# Mutating an antibody Fv against a KTSC domain-containing protein

The target is a KTSC domain-containing protein from Bacillaceae: MFQFIESRHGFDMYLASYNGENYVIQYEPSSDTIRQMRPYTESSSTVSRLFQSYISSAQNNPPQ

The starting Fv, with each chain numbered sequentially: VH: QVQLVQSGAEVKKPGASVKVSCKASGYTDTKYFMHWVRQAPGQGLEWMGYIFFFIPFTNYHQNFKDRVTMTRDTSISTAYMELSRLRSDDTAVYYCARQSVESSESPGLEPWGQGTTVTVSS VL: DIVMSQSPSSLSASVGDRVTITCKSSQSLYNSRVKKNLLAWYQQKPGKSPKLLIYWADKLQSGVPDRFSGSGSGTDFTLTISSLQPEDFATYYCQQFHSEDTFGQGTKLEIK

Here is the predicted structure of the unmutated complex.
């Protein structure tokens, strides 16, 4: 439930869905960090953890 | 067709704030970026930042980061740009412009609002 | 910020001429995730809002006449008008959207 929406401004932007809530995630690939996530909720740490797992899987799935 | 209609001209004194609105009408969804771009008299285009309309995520140019706030109201399809601590060199036409996130659409800015003239004079 | 430099700053040409306007960026605009150059061209007539002409450096926006074309990659980009028409009198801007969107300073095209 993560959707890439754009890559510009030095960041990759994602739309996420979790427990009926939608989030925008600003991810910096060069530092492997989430720069911002909106909205900030009690579920934000869970969403962040799920996103990091998603990104690791996507980056480790070689296109070669 | 999507149209962007902006609020009317504003005259302000230095130190004041201005809030410009941009209403989207016609066929549109909420998954897009609304950009704000200004143009001082006789000058080029200057990008100020954007807001993602679906979830209010913002990105501001460093020159405006301390003075600009971009917001939106999904119930009336309207984006807002507020610029505080106005100076005479903030005199410009302020545009809103839409960027779609659909992969089948262009990532360029289209359409543009008609522009809002803001004049800051002491 | 990525600096965008347009040349020439102004240009006079006759109806029917082939016109080229160049845009140079201080950094590459190629994005490997989307495999595109993140550059657009806009036309602005006096007293009017800008109009999108070209996106991804070389893709013509719907409704734009095919006498307009874009080319280039990396740091060097060109807008071409193959046969200039009277309605093409305007100022032209390039815009990078690779990092903190910035515009070139503009090229004013005047018809002789």
């Amino acid at each position: 439930m993560f959707q890439f929406i754009e890559s510009r401004h030095g960041f990759d932007m994602y739309l996420a869905s979790y427990n009926g809530e939608n989030y925008v995630i600003q991810y910096e690939p060069s530092s492997d960090t989430i720069r911002q996530m909106r909205p900030y909720t009690e579920s934000s740490s869970t969403v962040s953890r799920l996103f990091q797992s998603y990104i690791s899987s996507a980056q480790n799935n070689p296109p070669q | 067709q999507v149209q962007l209609v902006q609020s009317g001209a504003e005259v302000k004194k230095p130190g004041a704030s201005v809030k410009v609105s941009c209403k989207a009408s016609g066929y549109t969804d909420t998954k897009y970026f609304m950009h704000w771009v200004r143009q001082a008299p006789g000058q080029g285009l200057e990008w100020m930042g954007y807001i993602f309309f679906f979830i209010p995520f913002t990105n501001y140019h460093q020159n405006f980061k301390d003075r600009v706030t971009m917001t939106r109201d999904t119930s009336i399809s309207t984006a807002y740009m507020e610029l505080s601590r106005l100076r005479s060199d903030d005199t410009a036409v302020y545009y809103c412009a839409r960027q779609s996130v659909e992969s089948s659409e262009s990532p360029g800015l289209e359409p543009w609002g008609q522009g809002t003239t803001v004049t800051v004079s002491s | 910020d990525i600096v965008m430099s347009q040349s020439p700053s102004s240009l006079s040409a006759s109806v029917g001429d082939r016109v080229t306007i160049t845009c140079k960026s201080s950094q590459s605009l190629y994005n490997s995730r989307v495999k595109k150059n993140l550059l657009a061209w806009y036309q602005q007539k006096p007293g009017k809002s800008p109009k999108l002409l070209i996106y991804w450096a070389d893709k013509l926006q719907s409704g734009v006449p095919d006498r307009f074309s874009g080319s280039g990659s990396g740091t060097d980009f060109t807008l071409t008008i193959s046969s200039l028409q009277p309605e093409d009198f305007a100022t032209y801007y390039c815009q990078q959207f690779h990092s903190e969107d910035t515009f070139g300073q503009g090229t004013k095209l005047e018809i002789k």

All structures and binding effects here are predictions from computed models, not measurements.

## The heavy loops and light CDR3

Q: Is predicted binding lower or higher after heavy K31F/Y50L?

A: Lower, so the starting design remains the baseline. Heavy K31 in CDR1 lies against target L15, while heavy Y50 in CDR2 only grazes target E6 and M13. Phenylalanine might seem a natural partner for leucine, but lysine already offers a greasy stem with a tip that tolerates water. The mutant cannot be placed reliably on the target, and neither mutation can be blamed alone.

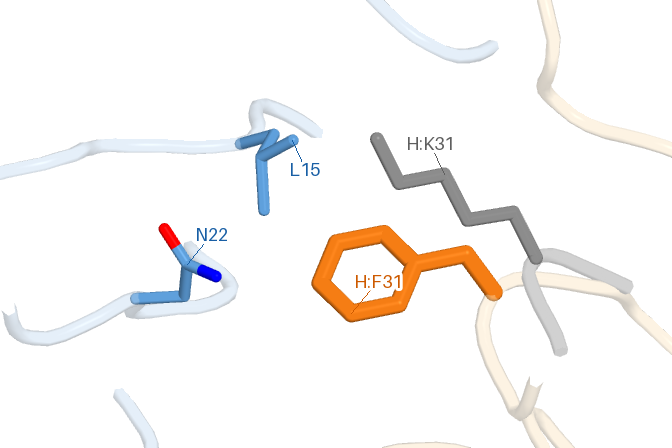
Heavy K31F beside target L15 and N22, with the old side chain gray, the new one orange and target residues blue. In every panel, a dashed line is a polar contact in that particular model; the text counts only contacts that most of the models share.

Q: What consequence does light S99N/D101H have for binding?

A: Binding is predicted to weaken. Both positions are in light CDR3, where S99 rests against target H9 and D101 forms a salt bridge with target R8. Histidine cannot supply the negative charge that pairs with arginine. That is a plausible cost, although the mutant's binding geometry is uncertain and light S99N may contribute.

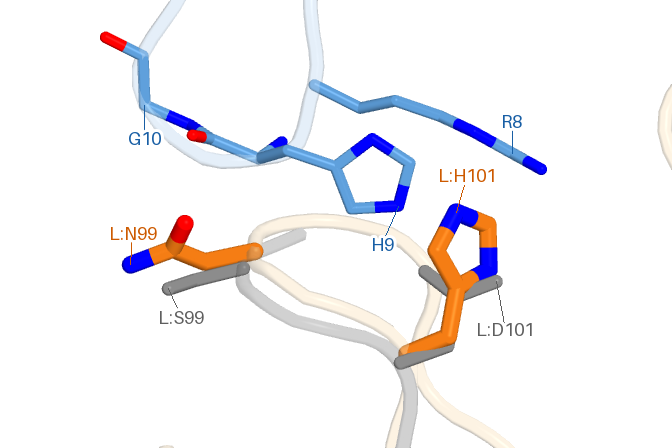
Light S99N/D101H overlaid on the baseline pose, with target R8, H9 and G10.

Q: Does heavy K31V/F54T favour or disfavour binding?

A: It disfavours binding in the model. Heavy K31 and the CDR2 residue F54 both lean on target L15, and heavy F54 also meets target N22. Valine and threonine are short and branch close to the backbone, so they may fail to reach this strand surface. No dependable model of the complex is available to check that idea.

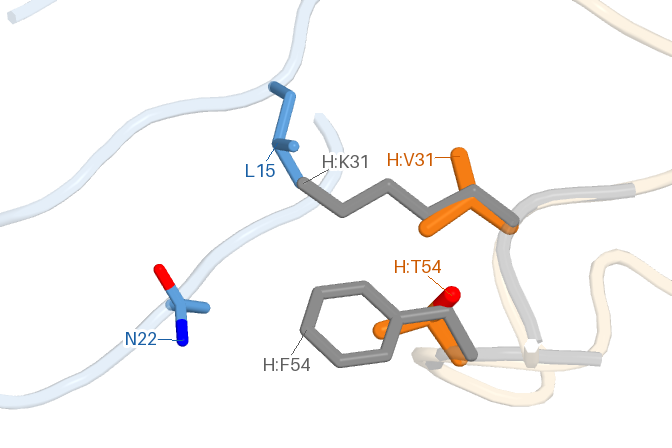
Heavy K31V/F54T overlaid on the baseline pose, with target L15 and N22.

Q: Does the heavy F54H/Q99W mutant weaken or strengthen association with the target?

A: It weakens the predicted association. Heavy F54H puts a more polar ring where phenylalanine covers target L15 and N22. In heavy CDR3, Q99 hydrogen-bonds to target E6 and R8, an acid and a base that suit a side chain able both to donate and to accept. Tryptophan is bulky and its ring nitrogen only donates. Either change could hurt, and the new contacts are unresolved.

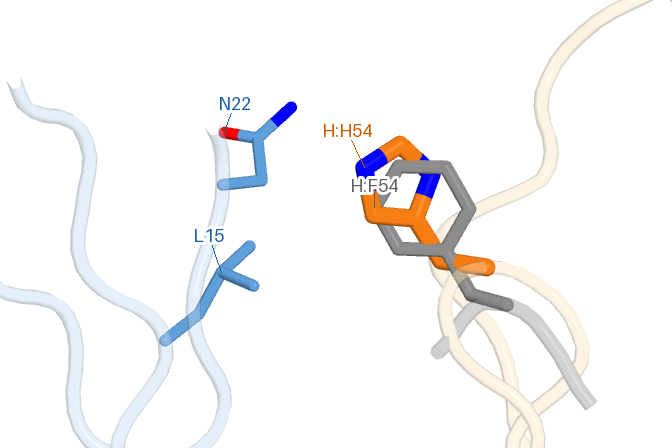
Heavy F54H beside target L15 and N22.

Q: Would heavy P107Q likely compromise the binder's hold?

A: Unlikely; the hold is predicted to tighten, and this mutant becomes the baseline. Heavy P107 in CDR3 has no consistent target contact, and glutamine there only brushes target R8. Elsewhere, light R33 gains a contact with target P63, near the C-terminus. Replacing proline may let the loop settle differently, but these small contact changes do not clearly explain the gain.

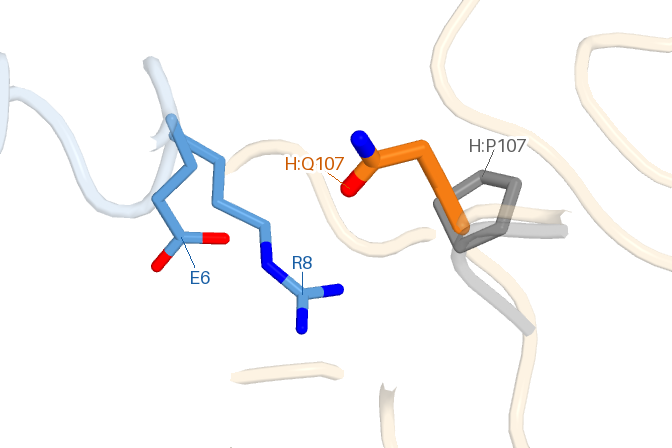
Heavy P107Q beside target E6 and R8.

## The CDR1 loops and heavy CDR2 along the target's strands

Q: Is binding lower or higher after heavy F33D/F54H?

A: Much lower, by prediction. Heavy F33 in CDR1 sits against target E6, so aspartate would remove a broad ring and bring a negative charge near another. Repulsion is a reasonable inference, though the mutant has no trustworthy placement. Heavy F54H again alters the ring beside target L15 and N22, and its share of the loss is unknown.

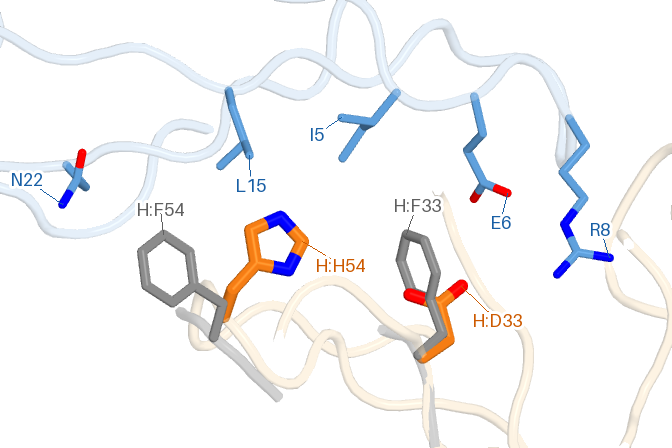
Heavy F33D/F54H overlaid on the baseline pose, with target I5, E6, R8, L15 and N22.

Q: What does heavy I55W/N59L do to the binder's hold?

A: The computed hold becomes weaker. Both positions belong to heavy CDR2: I55 nestles among target N22, Y23, V24 and R38, whereas N59 makes only glancing contact with target H9. Tryptophan may be too large for the space isoleucine fills, and leucine gives up a polar amide. With no reliable pose, these remain possibilities.

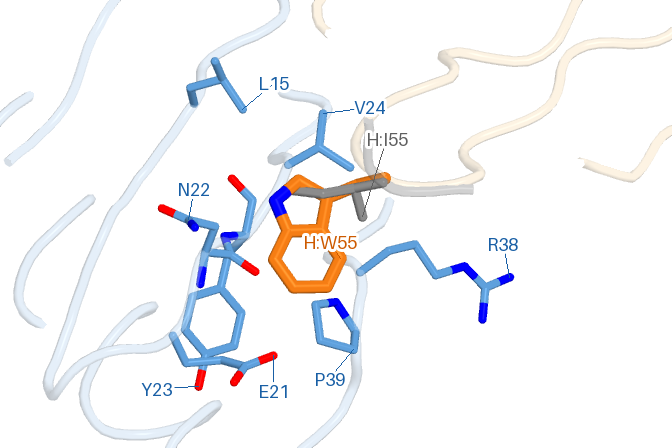
Heavy I55W overlaid on the baseline pose, with target residues including N22, Y23, V24 and R38.

Q: Does light N31H favour or disfavour binding?

A: It strongly disfavours predicted binding, and here a single mutation is responsible. Light N31 in CDR1 hydrogen-bonds to both the backbone and the side chain of target S7. Histidine is also polar, but its ring is larger and presents its nitrogens differently. Crowding at this close approach is a plausible cause, although the model does not settle on a complex.

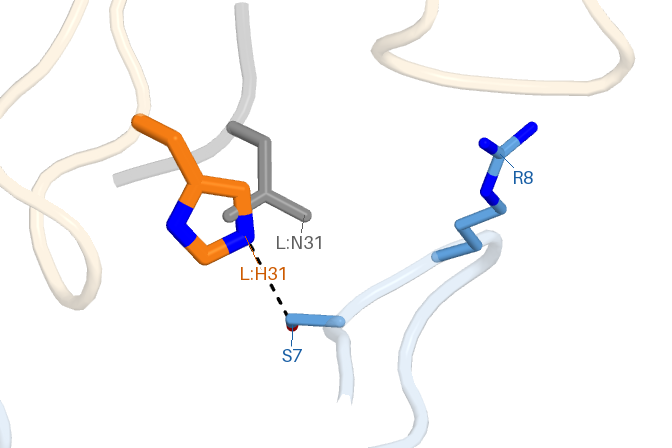
Light N31H beside target S7 and R8.

Q: Does the heavy F33L mutant weaken or strengthen the association?

A: It weakens the modelled association. Phenylalanine lies against target E6, but leucine only skims target I5, and the binder shifts. Heavy Y50 and N59 gain hydrogen bonds to target E6, while heavy K31 loses target L15 and heavy F57 loses target Q26 and Q36. The phenyl ring appears to help seat the heavy chain, and the new hydrogen bonds evidently do not make up for its removal.

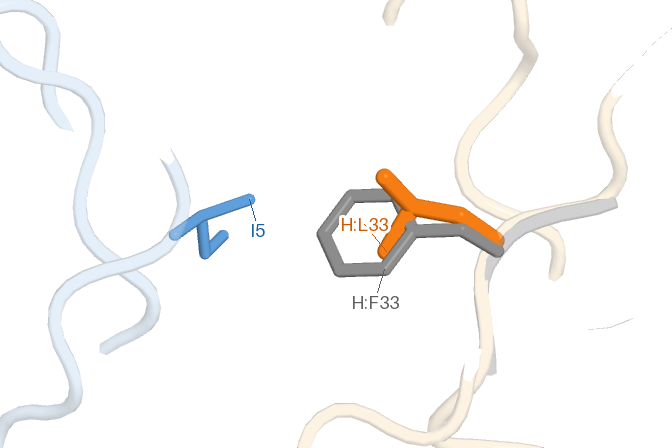
Heavy F33L beside target I5, with the baseline binder overlaid on the new pose.

## Around target M13, L15 and R8

Q: Is heavy F57L/Q99H likely to loosen or tighten the binder's hold?

A: The hold is expected to tighten, and both mutations enter the baseline. In CDR2, heavy L57 keeps phenylalanine's contacts with target M13, V24, Q26 and Q36 and adds target R38. Heavy H99 preserves the hydrogen bonds to target E6 and R8 and also lies against that arginine, consistent with a compact ring that can donate and accept.

Heavy F33 now reaches target M13, and backbone hydrogen bonds form from heavy T58 to target Q36 and from light F97 to target H9. In exchange, heavy F52 loses target I5, light N31 loses its bond to the target S7 backbone, and light E100 loses its backbone bond to target H9. The credit cannot be divided between the two mutations.

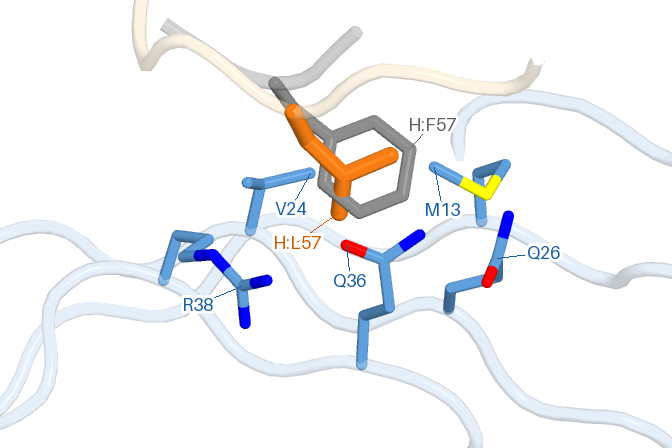
Heavy F57L among target M13, V24, Q26, Q36 and R38.

Q: Is binding lower or higher after heavy K31R/S104G?

A: Higher in the prediction, so both are carried forward. Heavy R31 rests on target L15 as lysine does, retaining a long stem and a positive tip. Heavy position 104 in CDR3 has no lasting target contact as either serine or glycine, and light D101 loses some packing against target H9. Glycine could ease the loop's conformation, but the contacts do not account for the improvement.

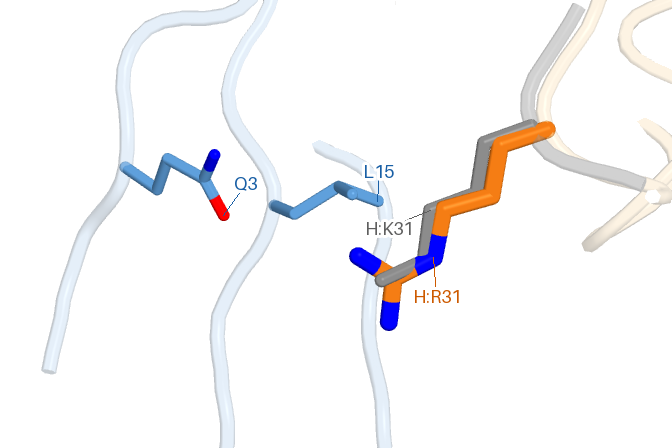
Heavy K31R beside target Q3 and L15.

Q: What consequence does heavy F52H/N59Q with light F97N have for binding?

A: Predicted binding becomes far weaker. In the baseline, heavy F52 of CDR2 covers target L15 and V24, and heavy N59 hydrogen-bonds to target H9. Light F97 of CDR3 lies along target R8 and pairs backbone to backbone with target H9. The mutant swaps two hydrophobic rings for polar groups and lengthens a hydrogen-bonding side chain. Lost packing probably matters, but no credible pose emerges to separate the effects.

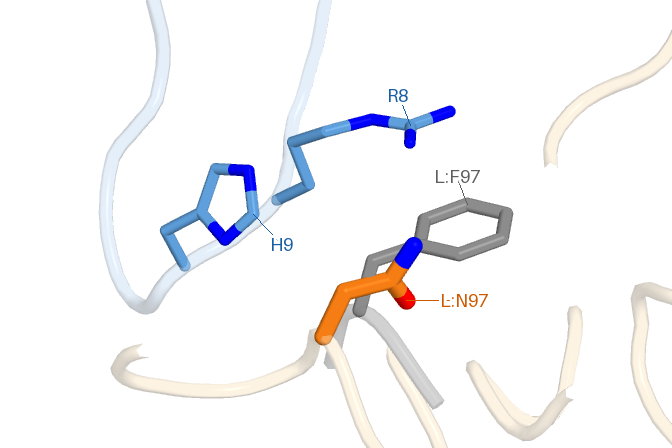
Light F97N beside target R8 and H9.

Q: Does heavy F33W/L57Y with light D101S favour or disfavour binding?

A: It greatly disfavours computed binding. Heavy F33 fits against target E6 and M13, and heavy L57 against target M13, V24, Q36 and R38, so enlarging both may overfill their shared surface. Light D101S also removes the carboxylate that bridges to target R8, at a position that hydrogen-bonds to target H9. The mutant's placement is uncertain, and any of the three could contribute.

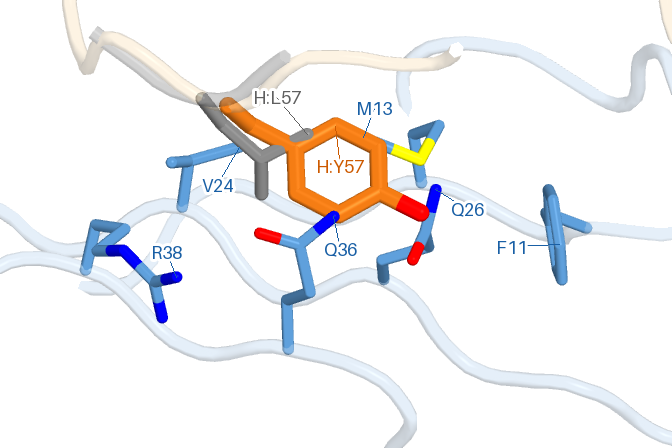
Heavy L57Y overlaid on the baseline pose, with target F11, M13, V24, Q26, Q36 and R38.

Q: Does the heavy R31I/P56A mutant weaken or strengthen the association?

A: It sharply weakens the predicted association, leaving no reliable pose. In the baseline, heavy R31 contacts target L15, while heavy P56 just reaches target R38. Isoleucine joins phenylalanine and valine as hydrophobic replacements at heavy position 31 that fare poorly, suggesting a preference for a long, positive side chain. Each comes with another mutation, however, and losing proline here may disturb the shape of heavy CDR2.

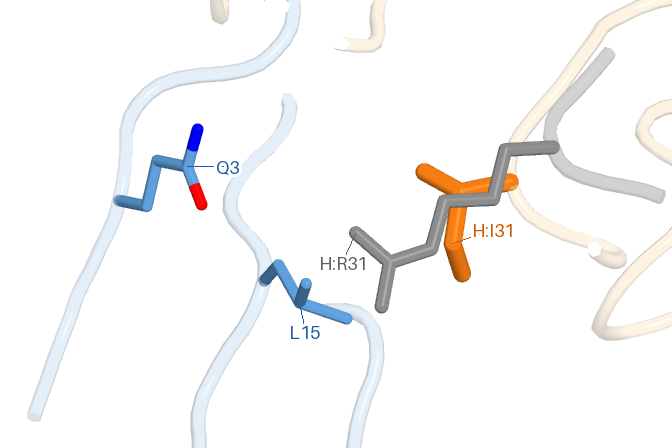
Heavy R31I beside target Q3 and L15.

## The CDR3 loops at target R8 and H9

Q: Would heavy Q107P/L109F with light L39F likely compromise binding?

A: Unlikely; binding is predicted to strengthen, and this mutant becomes the baseline. Heavy position 107 returns to proline and keeps the backbone hydrogen bond to target R8 that glutamine makes by this stage. Heavy position 109, also in CDR3, only grazes target R8 before and after, and light position 39 in CDR1 has no steady contact either way. Light N31 and R33 both lose contact with target S7.

The contacts leave the gain unexplained, though the new rings might brace the loops from within. Because three changes arrive together, this does not show that proline itself beats glutamine.

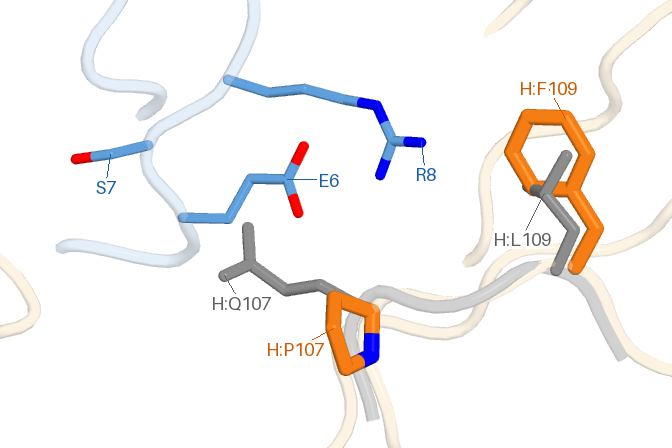
Heavy Q107P/L109F beside target E6, S7 and R8.

Q: Is binding lower or higher after light E100G?

A: Lower, according to the model. Light E100 in CDR3 has only marginal contact with target H9. Glycine gains a backbone hydrogen bond to that histidine, and light D101 gains packing against it, so the contacts alone would suggest the opposite result. The glutamate may contribute through its charge or its influence on loop shape.

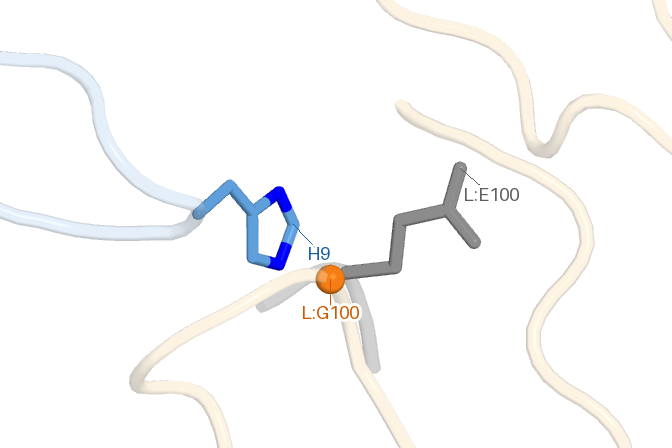
Light E100G beside target H9.

Q: What consequence does light E100L have for binding?

A: Binding is predicted to weaken, and the baseline keeps light E100. Leucine gains the same backbone hydrogen bond to target H9 as glycine does. Since a tiny residue and a bulky hydrophobic one both lose, extra flexibility is unlikely to be the whole explanation. Both remove a negative charge, a possible common cause that the contacts do not establish.

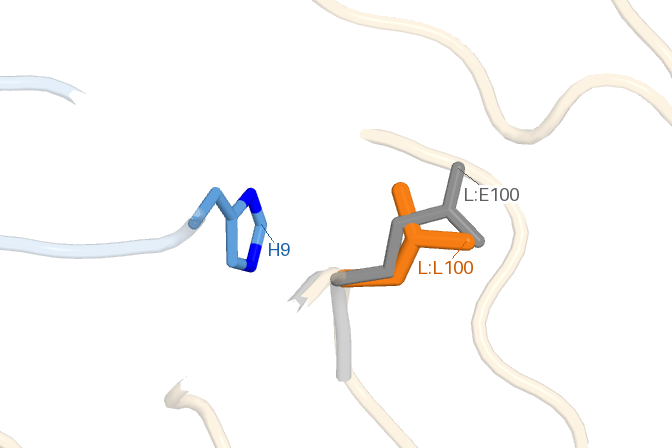
Light E100L beside target H9.

## The whole interface

The best design carries heavy K31R/F57L/Q99H/S104G/L109F and light L39F, with heavy P107 as at the start. It is predicted to bind far better than the starting Fv, and its interface is modelled with confidence.

Its sequence: VH: QVQLVQSGAEVKKPGASVKVSCKASGYTDTRYFMHWVRQAPGQGLEWMGYIFFFIPLTNYHQNFKDRVTMTRDTSISTAYMELSRLRSDDTAVYYCARHSVESGESPGFEPWGQGTTVTVSS VL: DIVMSQSPSSLSASVGDRVTITCKSSQSLYNSRVKKNLFAWYQQKPGKSPKLLIYWADKLQSGVPDRFSGSGSGTDFTLTISSLQPEDFATYYCQQFHSEDTFGQGTKLEIK

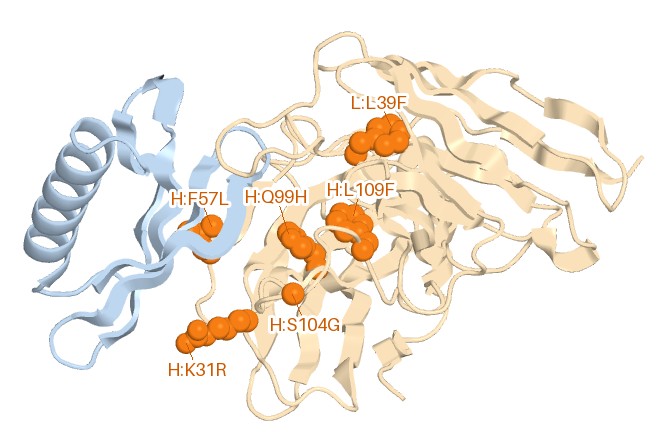
The final complex, with the target pale blue, the binder pale orange and side chains that differ from the start as orange spheres.

On the target's strands, the predictions favour hydrophobic side chains of closely matched size. Heavy F33 covers target E6 and M13, while heavy F52, F54, I55 and L57 spread across target I5, M13, L15, N22 to V24, Q36 and R38. A long, positive residue at heavy position 31 appears to suit target L15. Light R33 and V34 cover target F4, with the arginine also bonding to target D12 and Y14.

Around target E6, R8 and H9, the predictions favour compact polar partners: histidine at heavy position 99 and aspartate at light position 101. Light F97 lays its ring along target R8, and the backbones of heavy P107 and light F97 and H98 add hydrogen bonds to the stretch from target R8 to G10.

The clearest changes to avoid, each modelled alone, are heavy F33L and light N31H, E100G and E100L. The combined mutants also argue, less specifically, against making the packing rings polar, enlarging heavy positions 33, 55, 57 or 99 to tryptophan or tyrosine, and removing the acid opposite target R8. An added hydrogen bond is not sufficient reason to keep a mutation, since several mutants gain one and are still predicted to bind less well.